User: The target is the DNA mismatch repair protein MutS from Synechococcales, possibly just one domain of it.

Target sequence: MLVVVHGHSGGVVPAVLEQALGALAEQRPAPVWVQPLTADPVALPPGERLLVVPLLLTPGSHARFDLPALRARLRTAGHEVVLLPFLGAWPAWLEHLHHLVATAGSGSVLHHPLRPGVADRYLSALSQRVERPLISEWTVDGAGGGPFPLALAPNRITAQLEDAGFEAPALLERPATRDLVFTLLRNLP

Starting minibinder, 63 residues: SIPLPIIALLAEPIFHFARFLGGAGEEETFEVAGISPDYFDPDELAELRRRVKAYKEEYRRRQ

Folding the sequences together gives this model.
């Protein structure tokens, strides 16, 4: 299994993600490698059979361009590769996200800005699925709770909300989300 | 070649993602998901299409 994550600058994997993937590797008989998209290619044994699991929430440039490029590179290196859709496309994820947004009582969902086009269809469908407006920009207006942050790990979105005085746990900082992602990944071949 | 069970792993996610997009065709579903049909050999793509169709028929019977 090759788990693909965004990663921070310089290929740094967020601690919440390292801990979850470390626990997963202890439970699986097959190896679990982690590939941050911000890092050099991880060293792999020759001729692996890879299930590539993208832990990405939206069809940004990483999901639409970097994942196909990664798959092509791995096949050229002699690996057998199945690239799964990004996590944000999974029915169990979408149901979980709907439940979290409803439970939080947030009036909107804040996401990282995406390039217009194909991503707009995903965002429209996501807005309908979670029954909340999707917004790409937010400023404090003083009266309400902040939006729900669409962020898998702590990032600029969660920091923005925390700086404004709102509770903004990243999704993997929530025990229920860690348990779901662990279960989904453990149950893969 | 990838074992047959691994190709089957894509059928259910692809079907449900197409439904999530409002009944999108294969081309649009692949484009949004970051999947290119050019990354499948003809036999893999044919098997995937067969599995998606079979899953769709099974899903309809359960409704």
């Amino acid at each position: 299994m090759l788990v693909v994550v965004h990663g921070h600058s310089g290929g740094v994997v967020p601690a919440v993600l390292e801990q979850a993937l470390g626990a997963l590797a202890e439970q699986r008989p097959a190896p679990v490698w982690v590939q941050p998209l911000t890092a050099d290619p991880v060293a792999l044994p020759p001729g692996e059979r890879l299930l590539v699991v993208p832990l990405l929430l939206t069809p940004g440039s990483h999901a639409r361009f970097d994942l196909p490029a990664l798959r092509a590179r791995l096949r050229t290196a002699g690996h057998e590769v199945v690239l799964l859709p990004f996590l944000g496309a999974w029915p169990a994820w979408l149901e979980h996200l709907h439940h979290l947004v409803a439970t939080a009582g947030s009036g909107s969902v804040l996401h990282h800005p995406l390039r217009p086009g194909v991503a707009d269809r995903y965002l429209s469908a996501l807005s309908q699925r979670v029954e909340r407006p999707l917004i790409s920009e937010w400023t404090v207006d003083g009266a309400g709770g902040g939006p729900f942050p669409l962020a898998l790990a702590p990032n600029r979105i969660t920091a923005q909300l925390e700086d404004a005085g709102f509770e903004a746990p990243a999704l993997l900082e929530r025990p229920a989300t860690r348990d779901l992602v662990f279960t989904l990944l453990r149950n893969l071949p | 070649s990838i074992p047959l069970p691994i190709i089957a792993l894509l059928a259910e996610p692809i079907f449900h993602f197409a439904r999530f997009l409002g009944g999108a065709g294969e081309e649009e579903t692949f484009e949004v998901a970051g999947i290119s049909p050019d990354y499948f050999d003809p036999d893999e793509l044919a098997e995937l299409r067969r599995r998606v169709k079979a899953y769709k028929e099974e899903y309809r019977r359960r409704q």

Where does the binder sit?

Reply: It covers a largely nonpolar surface running from target V82 to L94, along with a helical stretch bearing R121 and Y122. The binder's first helix supplies most of the contacts, helped by its second helix and the following loop. Nothing here is measured; all structures and effects on binding are a model's predictions.

User: Which way does binding move with the binder swap L21T?

Reply: Downward, in the prediction. In the first helix, L21 rests against target R121 and forms a backbone hydrogen bond with it. With threonine, the binder has no reliable placement, perhaps because this shorter, more polar residue covers arginine's hydrocarbon stem poorly. The starting design remains the reference, meaning the best so far.

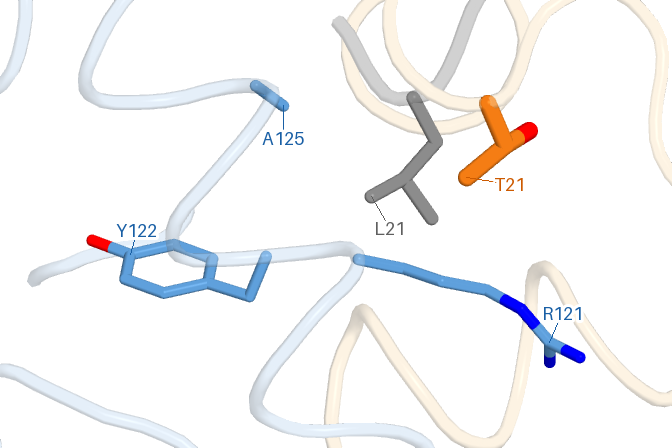
L21T beside target R121, Y122 and A125, with the old side chain gray, the new one orange and target residues blue. Each close-up shows one of several predicted models, with close polar atoms joined by dashes; the text goes by what most predictions agree on, which may be fewer bonds.

User: Does the E28R variant gain or lose affinity?

Reply: It loses predicted affinity and is dropped. E28, in the second helix, lies against target R121 and forms a salt bridge with it. The variant cannot be positioned confidently, plausibly because two positive charges now face each other.

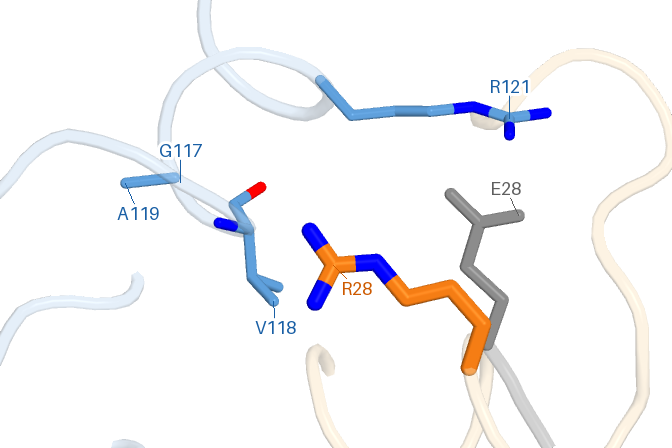
E28R overlaid on the earlier pose, near target V118, A119 and R121.

User: Does A33L improve or worsen binding?

Reply: It improves modelled binding. Alanine, in the second helix, only grazes target A63, P85 and F86, whereas leucine settles against P85 and F86. The larger nonpolar side chain probably fills space left empty before. A33L joins the reference.

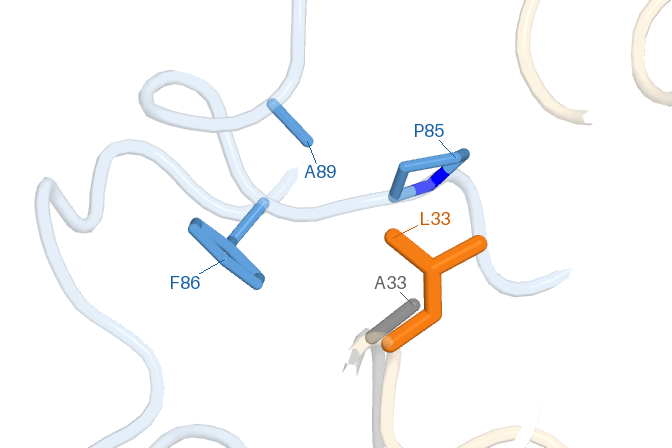
A33L with target P85, F86 and A89.

User: Is L33R likely to gain or lose affinity?

Reply: It is predicted to lose a great deal. Leucine's fit against target P85 and F86 gives way to an uncertain binding arrangement. Length alone apparently isn't enough, and burying a charge on this nonpolar patch would be costly. Leucine stays.

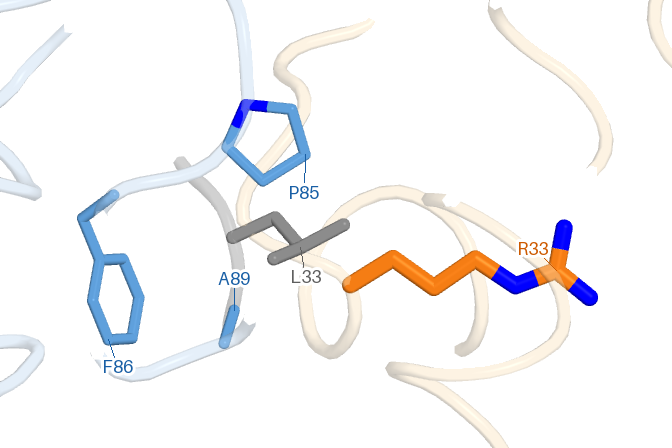
L33R overlaid on the earlier pose, near target P85, F86 and A89.

User: In which direction does I6V move binding?

Reply: Neither way appreciably, as computed. Both isoleucine and valine reach target V82 from the first helix, so the extra carbon seems dispensable here. The reference keeps I6.

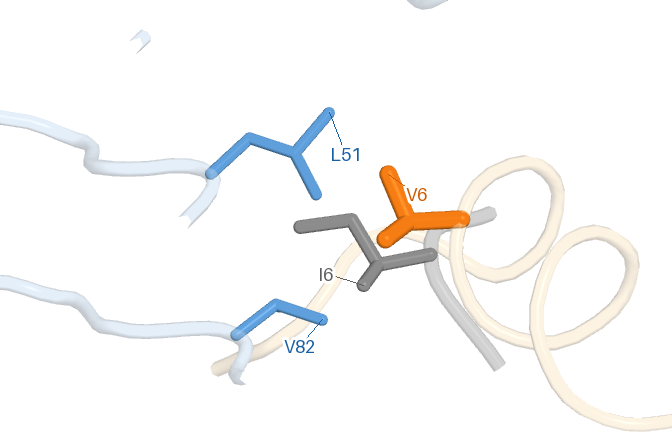
I6V with target L51 and V82.

User: Tell me whether L9I gains or loses affinity.

Reply: Neither; predicted affinity is about the same. L9, in the first helix, leans on target P189, while isoleucine merely brushes L84 and P189. That suggests close packing here contributes little. L9 is retained.

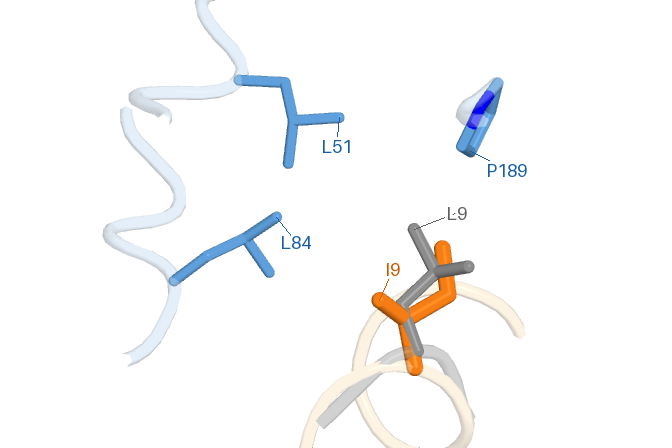
L9I with target L51, L84 and P189.

User: Can you tell me whether F17Y improves or worsens binding?

Reply: It worsens it in the model, so the swap is set aside. This first-helix position keeps its contacts with target A89 and Y122 and adds L94, but the binder shifts. Binder F20 loses target Y122, and binder E31 loses target V118. Binder V32 trades target P59 for R121 and Y122, while binder L9 gains target L188. The added hydroxyl may be hard to accommodate without disturbing the surrounding fit.

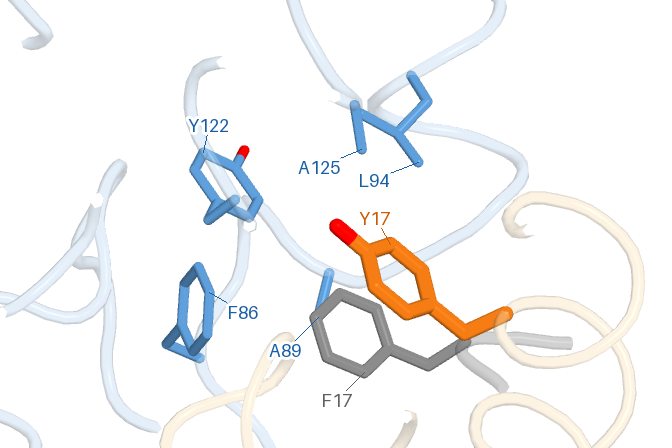
F17Y among target F86, A89, L94, Y122 and A125.

User: Assess whether F17M is likely to gain or lose affinity.

Reply: A gain is predicted. Methionine touches target A89 and Y122 just as phenylalanine does. Elsewhere, binder I6 picks up target P189, and binder L9 picks up target L51 and L84. A flexible nonpolar chain may let the helix seat better than either aromatic ring allows. The reference now carries A33L and F17M.

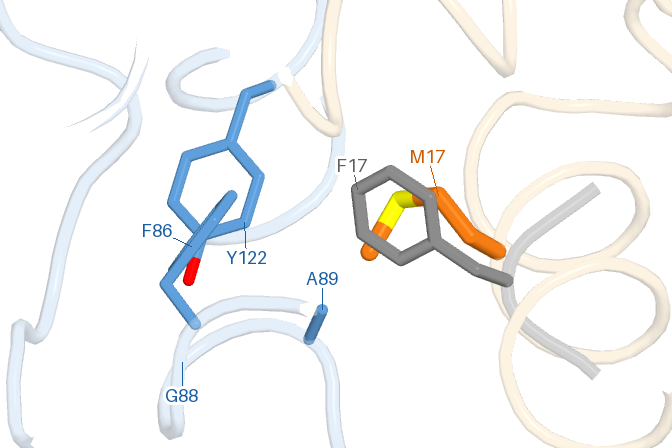
F17M with target F86, G88, A89 and Y122.

User: For Y39H, what is the direction of any change?

Reply: There is essentially none in predicted binding. From the loop after the second helix, either ring lies against target R71, and the backbone hydrogen bond persists, which may explain the tolerance. Binder V32 gains target F86, while binder L9 and P13 lose target L188 and P85, respectively. Y39 stays.

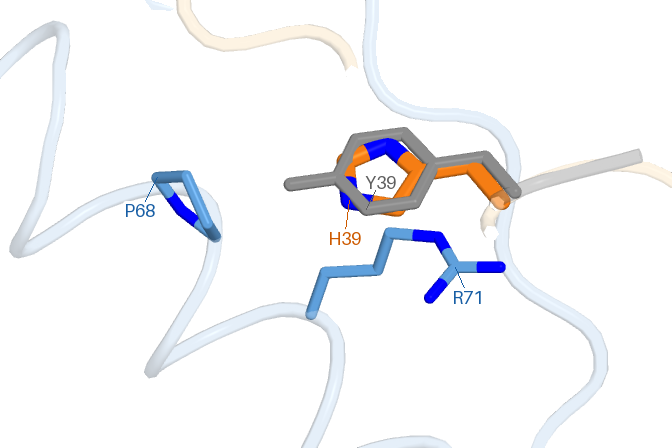
Y39H with target P68 and R71.

User: Does H16M gain or lose affinity?

Reply: It loses computed affinity, so H16 remains. Both residues meet target P91 from the first helix, leaving the result unexplained locally. Losses elsewhere may matter: binder L9 leaves target L51, binder V32 leaves target Y122, and binder Y39 loses its backbone hydrogen bond to target R71.

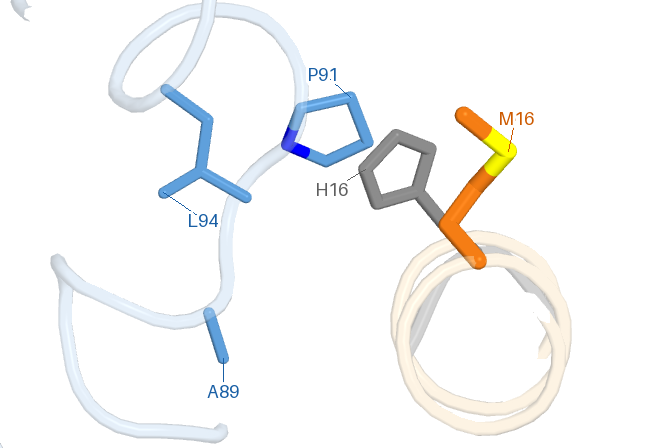
H16M with target A89, P91 and L94.

User: Is binding better or worse with L10M?

Reply: Neither; the prediction looks neutral. L10, in the first helix, spans target V82 and L84. Methionine keeps only L84, and binder L9 loses target L51. A nonpolar contact with L84 may be sufficient at this position. The reference keeps leucine.

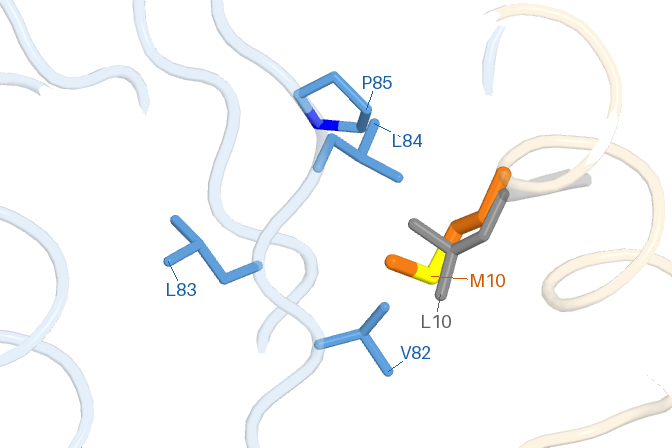
L10M with target V82, L83, L84 and P85.

User: Would you expect E28N to gain or lose affinity?

Reply: A large loss is expected, and E28 stays. Asparagine, shorter and uncharged, hardly reaches target R121, giving up both glutamate's packing and its salt bridge. Binder L9 also loses target L188. Together with E28R, this suggests a need for negative charge within reach of that arginine.

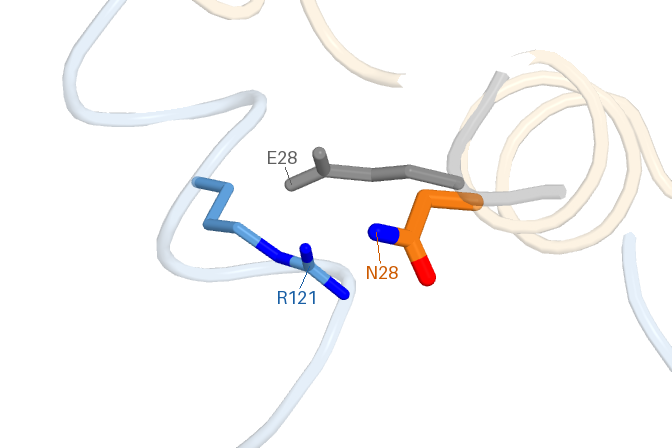
E28N beside target R121.

User: Which way does L21H take binding?

Reply: Sharply downward, by prediction. Leucine lies along target R121, but the histidine variant has no dependable placement. As with threonine, a more polar side chain seems a poor partner for the arginine's stem. L21 is kept.

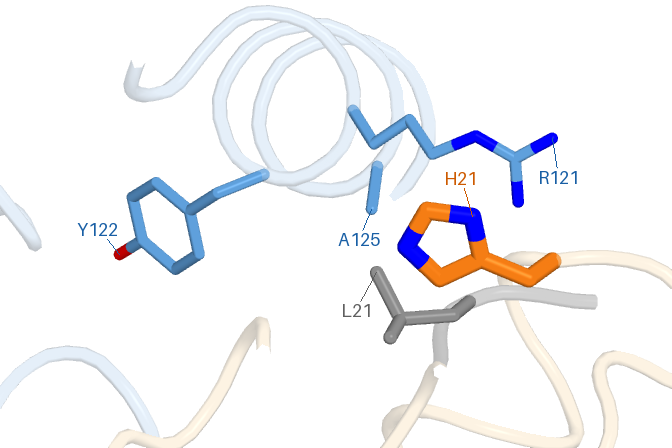
L21H with target R121, Y122 and A125.

User: Is affinity gained or lost with A54E?

Reply: Neither; modelled affinity roughly holds. This position is in the third helix, where neither residue makes lasting contact with the target, so the new charge probably has little to act on. The reference is unchanged.

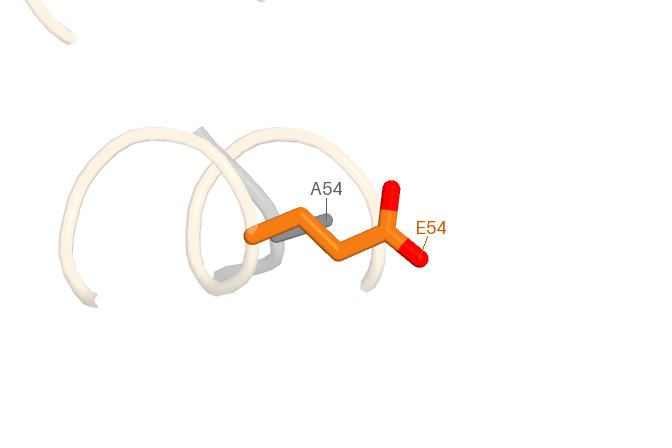
A54E, with no target residue near enough to be drawn.

User: Does P13M improve or worsen binding?

Reply: It greatly improves predicted binding and enters the reference. Proline, in the first helix, touches target P85; methionine keeps that contact and extends to W90. Binder L10 gains target P85, binder I6 moves from target V82 to L51, and binder L9 loses target L51 and L188. Methionine's sulfur-containing chain suits aromatic surfaces such as tryptophan, and removing proline may also steady the helix. This variant cannot separate the two effects.

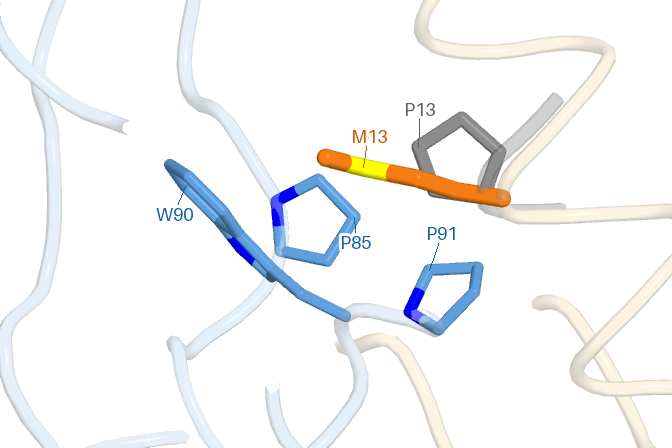
P13M with target P85, W90 and P91.

User: Which design is best overall?

Reply: The one carrying A33L, F17M and P13M. It is predicted to bind far better than the start, and its interface is modelled with confidence.

Final sequence: SIPLPIIALLAEMIFHMARFLGGAGEEETFEVLGISPDYFDPDELAELRRRVKAYKEEYRRRQ

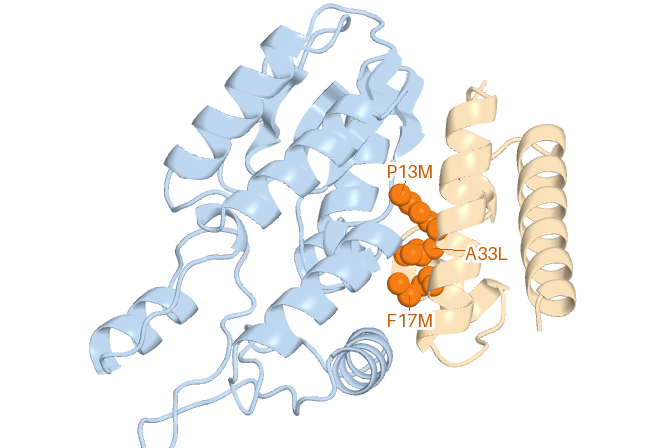
The whole final complex, with the target pale blue, the binder pale orange and side chains that differ from the start as orange spheres.

User: What does this target want from a binder?

Reply: The predictions favor nonpolar side chains with enough reach at three binder positions: methionine at 13 against target P85 and W90, methionine at 17 against target A89 and Y122, and leucine at 33 against target P85. They also favor engaging target R121 in two ways, through packing from binder L21 and a salt bridge from binder E28. Histidine is preferred to methionine at 16. Binder F20 sits among target L94, Y122, A125, L126 and R129, though no swap tests its importance.

The modest changes at binder positions 6, 9, 10 and 39 make little computed difference, as does glutamate at 54. The predictions argue against polar replacements at 21, removing or reversing the charge at 28, arginine at 33 and tyrosine at 17.